Mutational analysis of a nanobody designed against DnaJ

The target is a protein from Opitutae annotated as the molecular chaperone DnaJ, and the sequence used here may represent a single domain of it.

Target sequence: MDSRTQQEQFQKKVNEAPNNKLFRFSLAKSLFDQNNFKASIPHLKVCIRLQPDWMQAHILLGKALLEIKNSEEAQAILEQALQLAIEQNHEDPKSELLGLLQLEEKNKPCP

The binder is a 113-residue nanobody (VHH) with the starting sequence: QVQLQESGGGLVQAGGSLRLSCAASGNISMRHSAGWYRQAPGKEREFVAAIYSETLTLYADSVKGRFTISRDNAKNTVYLQMNSLKPEDTAVYYCASNVRRYWGQGTQVTVSS

Backbone model:
């Protein structure tokens, strides 16, 4: 109820101001939190276009792509999110991203 | 010593096309994310396009449908095909690898009326 109501409110705000990155992220996050990962992806891509160094938008996009079994795109975005976490000195996201990337590599040979 | 090198800029008439190239040397790999940015005189640098994978590309709204980013991993090179060029596309175009971690020196694109 609250997440679906928030989604409808943010969808309206996005329709009124399509280039507002905070409204767009709030819409994407509400969809993600409802497990509607496929629907969140286009909005997260807009977030990254609007702010290319937005670590959280990359993380959420990568997680959504994992949920829809798109491991190749997820790995690309999560590797980029890791670089942002390093550059921006965010230790907790860095640790989380290393864990996610390790799981993606479990069936691949070591370099 | 390790550089991204842009090429392919120049003077073109409005409505024309150019293809920019960005070759990486050394240990810089273009197989991860790479992108194009541009800066017109007196303006801040703005995002143009990025490629994250074969199926994941992003474009600024101002260039969507006219510009295409691509890459050739064998040549470690990223391209920007620019069609239907307009005078407002006039800028120095920079390539960047790994989300702005590595930058080229820029190539001038000038679109005349």
């Amino acid at each position: 109820m609250d997440s679906r109501t928030q989604q409808e409110q943010f969808q309206k705000k996005v329709n009124e101001a399509p280039n507002n990155k905070l409204f767009r992220f709030s819409l994407a996050k509400s969809l993600f939190d409802q497990n509607n990962f496929k629907a969140s992806i286009p909005h997260l891509k807009v977030c990254i276009r609007l702010q290319p160094d937005w670590m959280q938008a990359h993380i959420l996009l990568g997680k959504a792509l994992l949920e829809i079994k798109n491991s190749e795109e997820a790995q690309a975005i999560l590797e980029q999110a890791l670089q942002l976490a390093i550059e921006q000195n965010h230790e907790d996201p860095k640790s989380e991203l290393l864990g996610l990337l390790q799981l993606e590599e479990k069936n691949k040979p070591c370099p | 010593q390790v550089q991204l090198q842009e090429s392919g800029g120049g003077l073109v008439q409005a409505g024309g096309s150019l293809r920019l190239s960005c070759a990486a040397s050394g240990n810089i790999s273009m197989r991860h994310s790479a992108g194009w940015y541009r800066q017109a005189p007196g303006k801040e640098r703005e995002f143009v396009a990025a490629i994250y994978s074969e199926t994941l590309t992003l474009y600024a709204d101002s260039v969507k449908g006219r510009f295409t980013i691509s890459r050739d991993n064998a040549k470690n090179t990223v391209y920007l095909q620019m069609n239907s060029l307009k005078p407002e596309d006039t800028a120095v175009y920079y390539c960047a690898s790994n989300v702005r971690r590595y930058w080229g020196q820029g190539t001038q694109v000038t679109v005349s009326s």

The site on the target is largely helical. It comprises Lys45, Ile48, Arg49, His58 and a stretch from Glu73 to Glu87, together with the loop residues Pro52 and Asp53. Numbering is sequential along each chain and follows no antibody scheme. All structures and effects on binding described here come from computer modelling, and none has been measured. Each round is compared with the current lead, initially the starting design, which the model cannot place reliably on the target.

1. S33Q/Y52A/S53Q, spanning CDR1 and CDR2, is disfavored by the calculation. Two small serines become longer amides and an aromatic ring is removed. Neither parent nor variant has a dependable binding geometry, so the result cannot be traced to any contact.

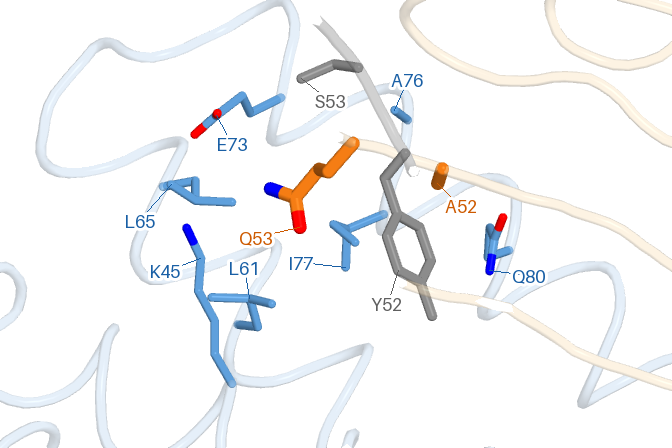
Y52A and S53Q near target Lys45, Glu73, Ile77 and Gln80, with old side chains in gray, new ones in orange and target residues in blue. These views use one predicted model apiece and draw its polar contacts as dashes; the discussion ignores those that don't recur across predictions.

2. H32D, in CDR1, is disfavored. It exchanges an imidazole for a short, negatively charged side chain. The nanobody's placement remains uncertain, leaving no contacts with which to explain the decline.

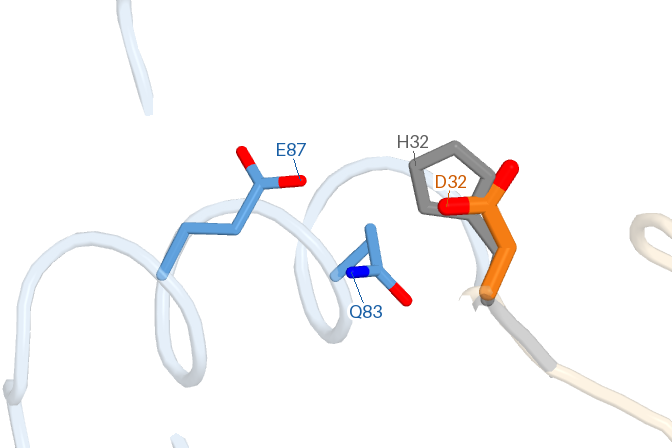
H32D in superposed models, with target Gln83 and Glu87.

3. With M30S in CDR1, the calculation prefers the parent. A flexible hydrophobic side chain gives way to a small polar one, but the complex is poorly defined with either.

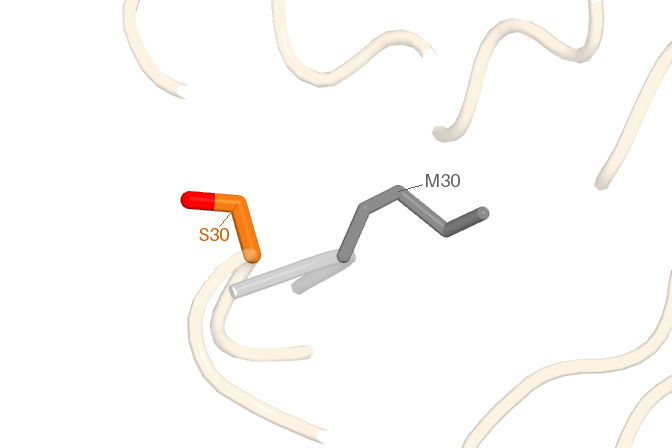
M30S in superposed models, with no target residue close enough to draw.

4. S33R, also in CDR1, is disfavored. Arginine might seem suited to a site with several acidic residues, yet adding it here yields no credible docking arrangement.

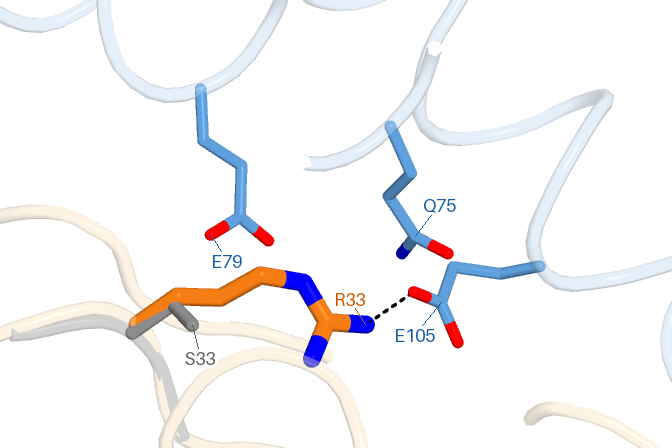
S33R in superposed models, with target Gln75, Glu79 and Glu105.

5. S53G/L56Y/Y59L, all within CDR2, is disfavored by the calculation. The mutations make the backbone more flexible and move an aromatic side chain from position 59 to 56. The binding mode is still unresolved, and the starting design remains the current lead.

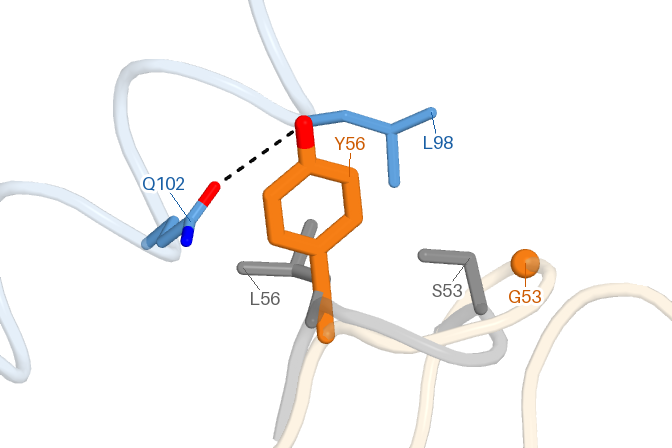
L56Y and S53G in superposed models, with target Leu98 and Gln102.

6. H32D/N98V/V99G, combining CDR1 and CDR3, is favored and becomes the current lead. The nanobody now takes up a defined position. Its Val98 rests against target Gln80, while Gly99 only grazes Gln80, Leu84 and Glu87. Binder Asp32 lies close to target Glu79, a potentially repulsive pairing. Since H32D alone is disfavored in round 2, the gain probably involves the CDR3 changes, although this round cannot separate their contributions.

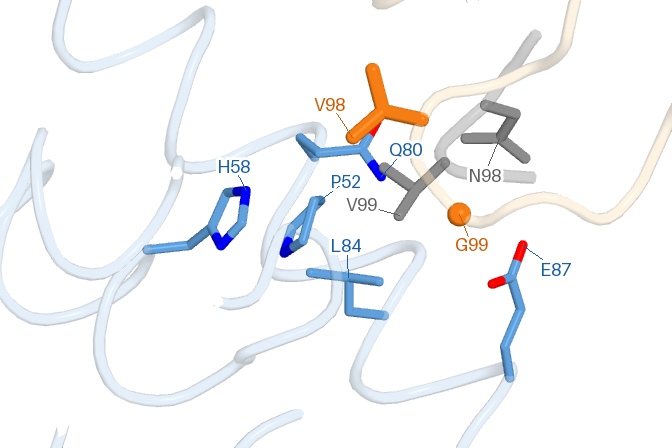
N98V and V99G in superposed models, with target Pro52, His58, Gln80, Leu84 and Glu87.

7. For T57L in CDR2, the calculation favors the current lead over the variant. Neither threonine nor leucine makes a persistent contact with the target. Losing a β-branched residue may disturb the local backbone, but the interface itself offers no explanation.

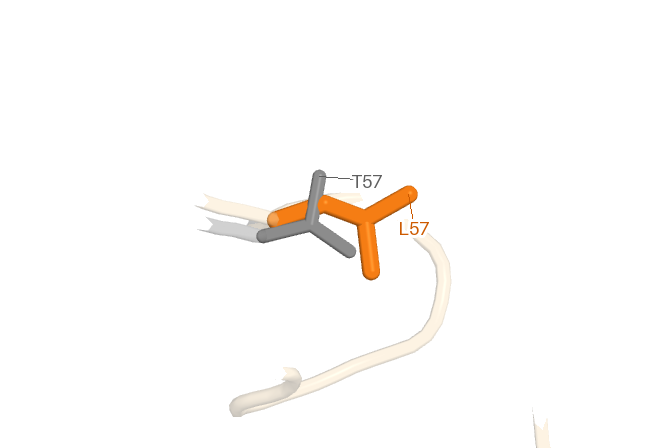
T57L, with no target residue close enough to draw.

8. A34S, at the end of CDR1, is favored and is carried forward into the current lead. This position has no stable contact with the target before or after the mutation. The added hydroxyl presumably acts indirectly, perhaps by influencing how the neighboring loop residues are held.

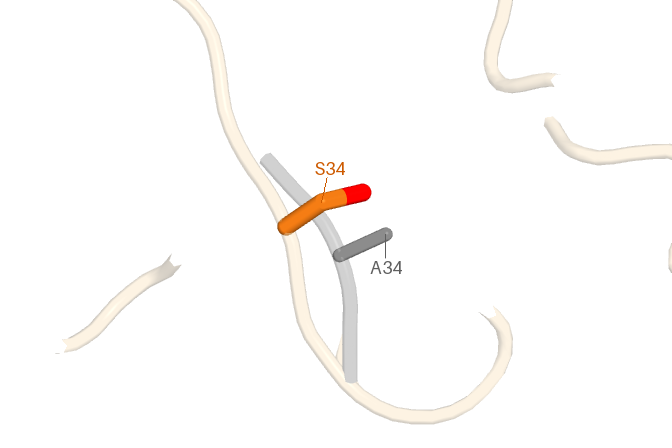
A34S, with no target residue close enough to draw.

9. Y52F/L56F/G99A, in CDR2 and CDR3, is strongly disfavored. In the current lead, binder Tyr52 hydrogen-bonds to target His58 and lies against His58, Ile77 and Gln80. Binder Leu56 meets target Glu73 and Ile77, and Gly99 skims Asp53, Gln80, Leu84 and Glu87. The variant can no longer be positioned with confidence. Phenylalanine lacks the hydroxyl of Tyr52, and the other two substitutions add bulk, so any of the three could be responsible.

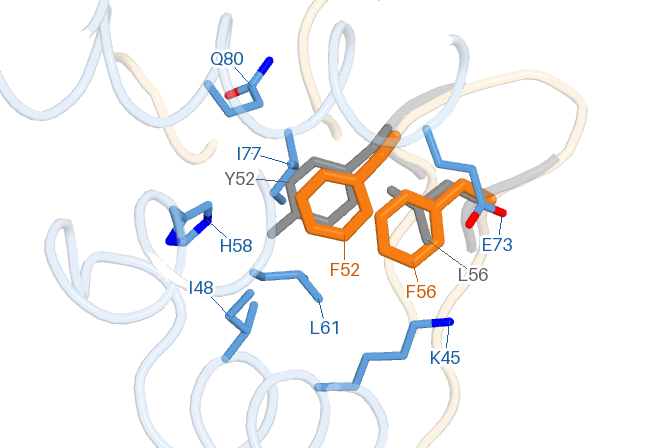
Y52F and L56F, with target residues including His58, Glu73, Ile77 and Gln80.

10. V98N, which restores the original CDR3 residue, is heavily disfavored by the calculation. Val98 nestles against target Pro52 and Gln80, whereas with asparagine the defined binding mode disappears. This reversal isolates one part of round 6 and shows that the modelled complex depends on it. A compact nonpolar side chain probably suits the proline ring and the glutamine's methylenes better than an amide that prefers to stay hydrated.

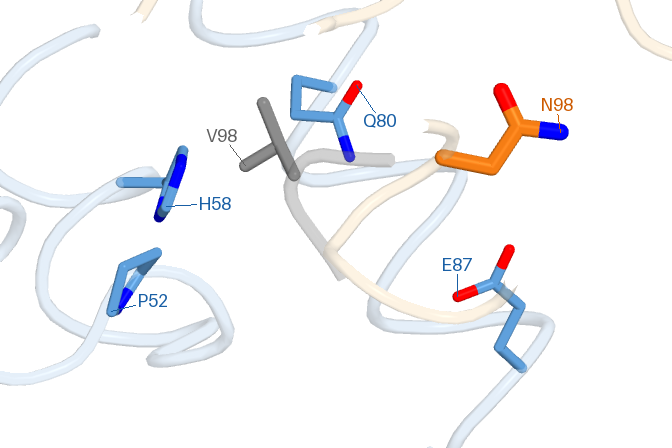
V98N in superposed models, with target Pro52, His58, Gln80 and Glu87.

11. L56F, tested alone in CDR2, is strongly disfavored. The phenylalanine keeps leucine's contacts with target Glu73 and Ile77 and also reaches Lys45, but neighboring binder Thr55 loses its hydrogen bond to Glu73. The larger ring appears to gain surface at the expense of the loop's fit. This mutation may therefore account for some of the decline in round 9.

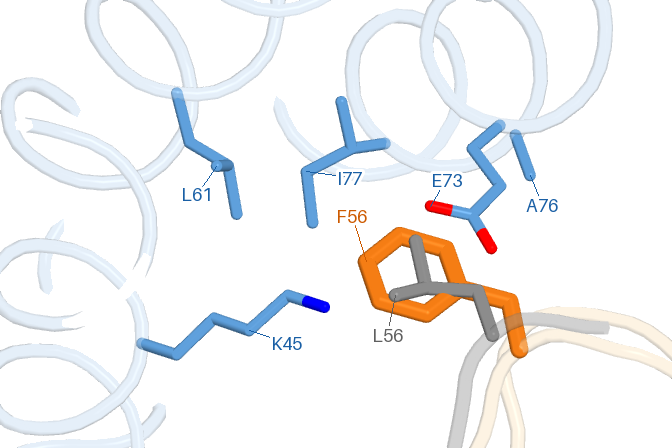
L56F, with target Lys45, Leu61, Glu73, Ala76 and Ile77.

12. With Y52F/L58T/R100W, in CDR2 and CDR3, the calculation strongly favors the current lead. The mutations remove the hydroxyl through which binder Tyr52 can bond to target His58, shorten Leu58 where it meets target Lys45 and Ile48, and eliminate the salt bridge from binder Arg100 to target Asp53. No reliable complex remains. Each loss is chemically plausible as a cause, but none is isolated.

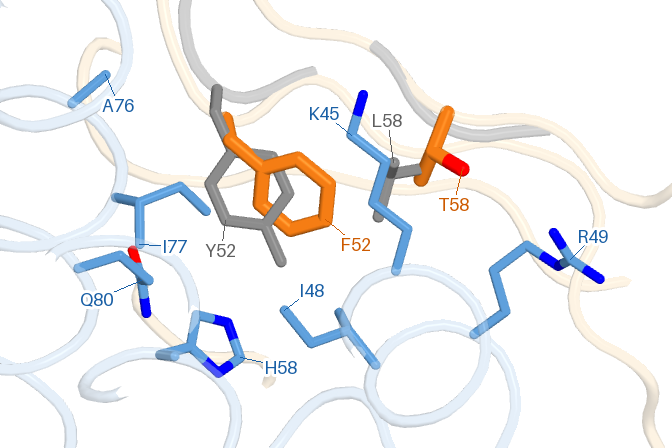
Y52F and L58T in superposed models, with target residues including Lys45, Ile48, His58 and Ile77.

13. D32N/S53R/T55R, in CDR1 and CDR2, is disfavored by a wide margin. The new contacts nevertheless look attractive. Binder Asn32 hydrogen-bonds to target Gln83, replacing an aspartate that sat near Glu79. Where binder Ser53 only brushed target Glu73 and Ala76, Arg53 leans on Ala76 and forms a salt bridge with Glu79. Binder Arg55 pairs with target Glu72, giving up the threonine's hydrogen bond and close contact with Glu73. Exposed salt bridges between flexible side chains may be poor compensation for that short-range fit, though the three effects cannot be separated.

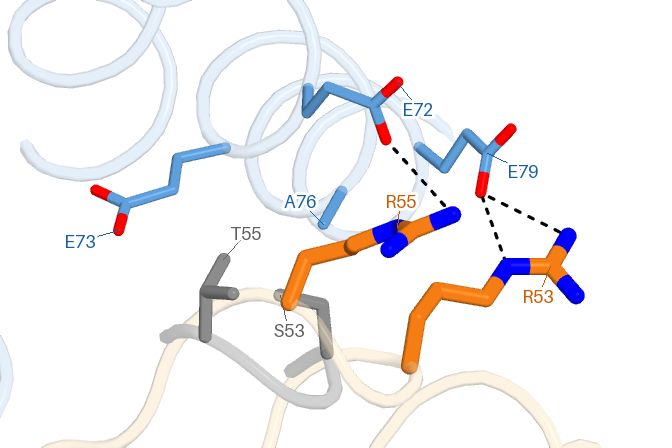
T55R and S53R, with target Glu72, Glu73, Ala76 and Glu79.

14. L58F, in CDR2, is disfavored. Leucine lies against target Lys45 and Ile48, and phenylalanine retains both while extending to Arg49. No lost contact explains the result, so the rigid ring may simply conform less well to this surface. As at position 56, touching more of the target does not improve the prediction.

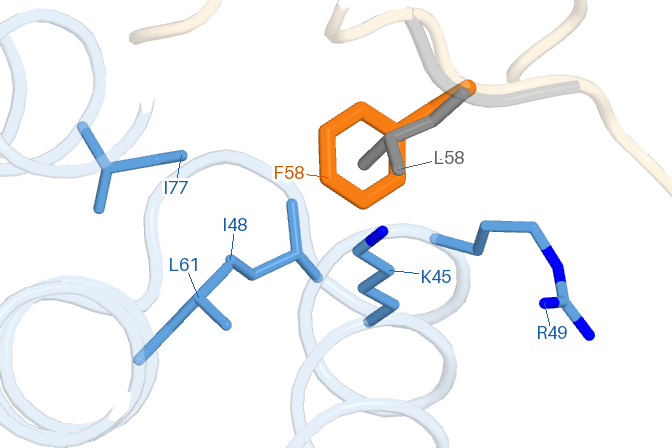
L58F, with target Lys45, Ile48, Arg49, Leu61 and Ile77.

15. R101K, in CDR3, is essentially neutral in the calculation. The arginine makes only glancing contact with target Glu87, and the lysine sits more closely against it. Both are long and positively charged, which probably explains the tolerance. The current lead keeps Arg101.

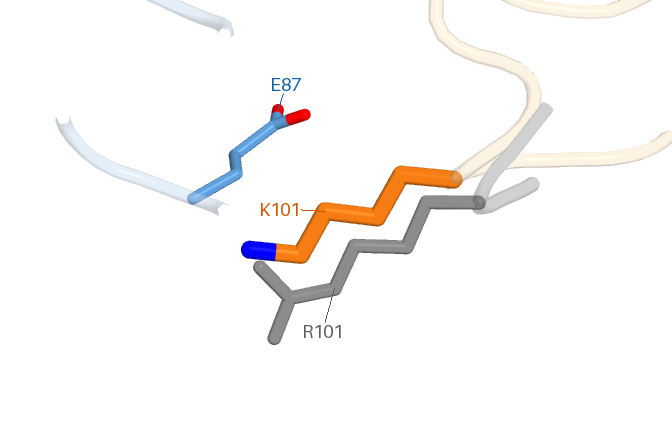
R101K, with target Glu87.

16. T55G, in CDR2, is strongly disfavored. Threonine both hydrogen-bonds to target Glu73 and fits against it, and with glycine the nanobody's placement becomes uncertain. Added backbone flexibility may contribute. Together with rounds 11 and 13, however, the result suggests that the Glu73 hydrogen bond anchors this loop.

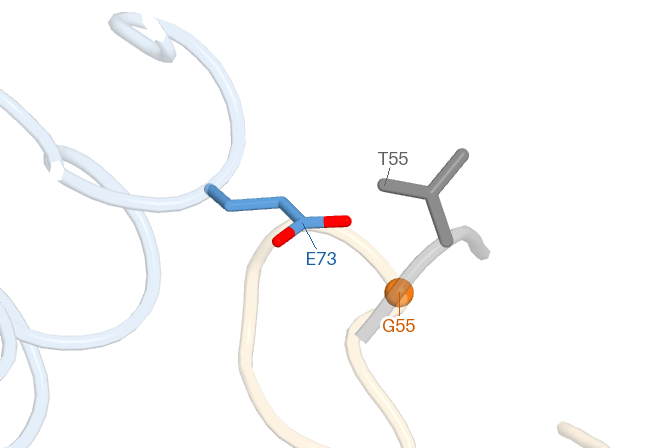
T55G in superposed models, with target Glu73.

17. M30S, in CDR1, is favored on this background and joins the current lead. Neither methionine nor serine contacts the target consistently, but the adjacent residues gain contacts: binder Arg31 now lies along target Glu79 and Leu82, and Asp32 against Gln83. The smaller side chain may let CDR1 settle toward the helix. The same mutation is disfavored in round 3, so its value evidently depends on the rest of the design.

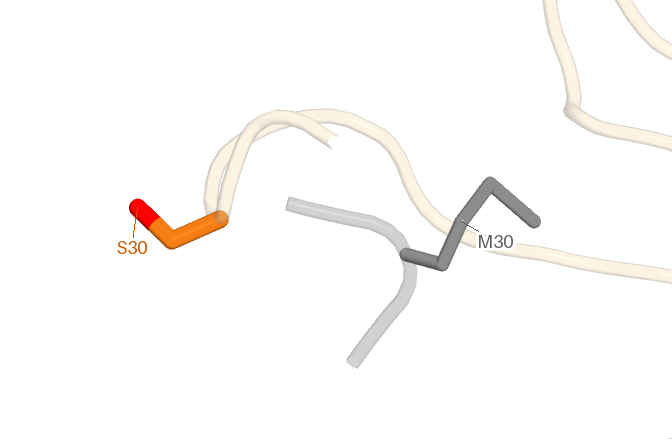
M30S in superposed models, with no target residue close enough to draw.

The best design overall carries M30S/H32D/A34S/N98V/V99G. The calculation favors it strongly over the starting design and predicts its interface with confidence.

Final sequence: QVQLQESGGGLVQAGGSLRLSCAASGNISSRDSSGWYRQAPGKEREFVAAIYSETLTLYADSVKGRFTISRDNAKNTVYLQMNSLKPEDTAVYYCASVGRRYWGQGTQVTVSS

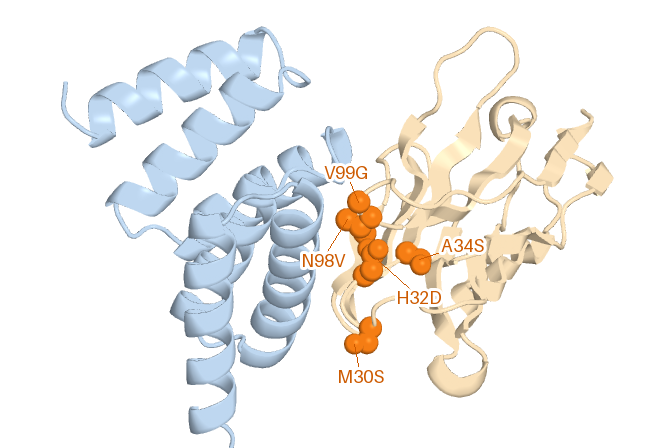
The final complex, with the target in pale blue, the binder in pale orange and side chains that differ from the start as orange spheres.

The predictions favor a binder that surrounds target Gln80 and holds the neighboring helical surface with closely fitting side chains. Gln80 hydrogen-bonds to binder Asp32 and Ser33 and is flanked by Tyr52 and Val98. Single mutations give the clearest support to a compact hydrophobic residue at binder position 98, threonine at 55 to bond with target Glu73, and leucines at 56 and 58 to cover target Ile77 and the Lys45/Ile48 patch, respectively. Tyr52, bonded to target His58, and Arg100, paired with target Asp53, also appear worth keeping, although neither is mutated alone.

Around this core, binder Ser29 hydrogen-bonds to target Gln83, and Arg31 covers Glu79 and Leu82. The framework contributes as well: Tyr37 and Phe47 meet target Pro52, Phe47 also touches Arg49, and Asp61 forms a salt bridge with that arginine. Arginine and lysine serve about equally at binder position 101, beside target Glu87. Binder Asp32 ends up near the same glutamate, a like-charge pairing that the model tolerates. Serines at binder positions 30 and 34 are favored in this background, apparently for indirect reasons.

The predictions argue against phenylalanine in place of either CDR2 leucine, asparagine at position 98, and changes that sacrifice the hydrogen bond to target Glu73, even when new salt bridges form nearby.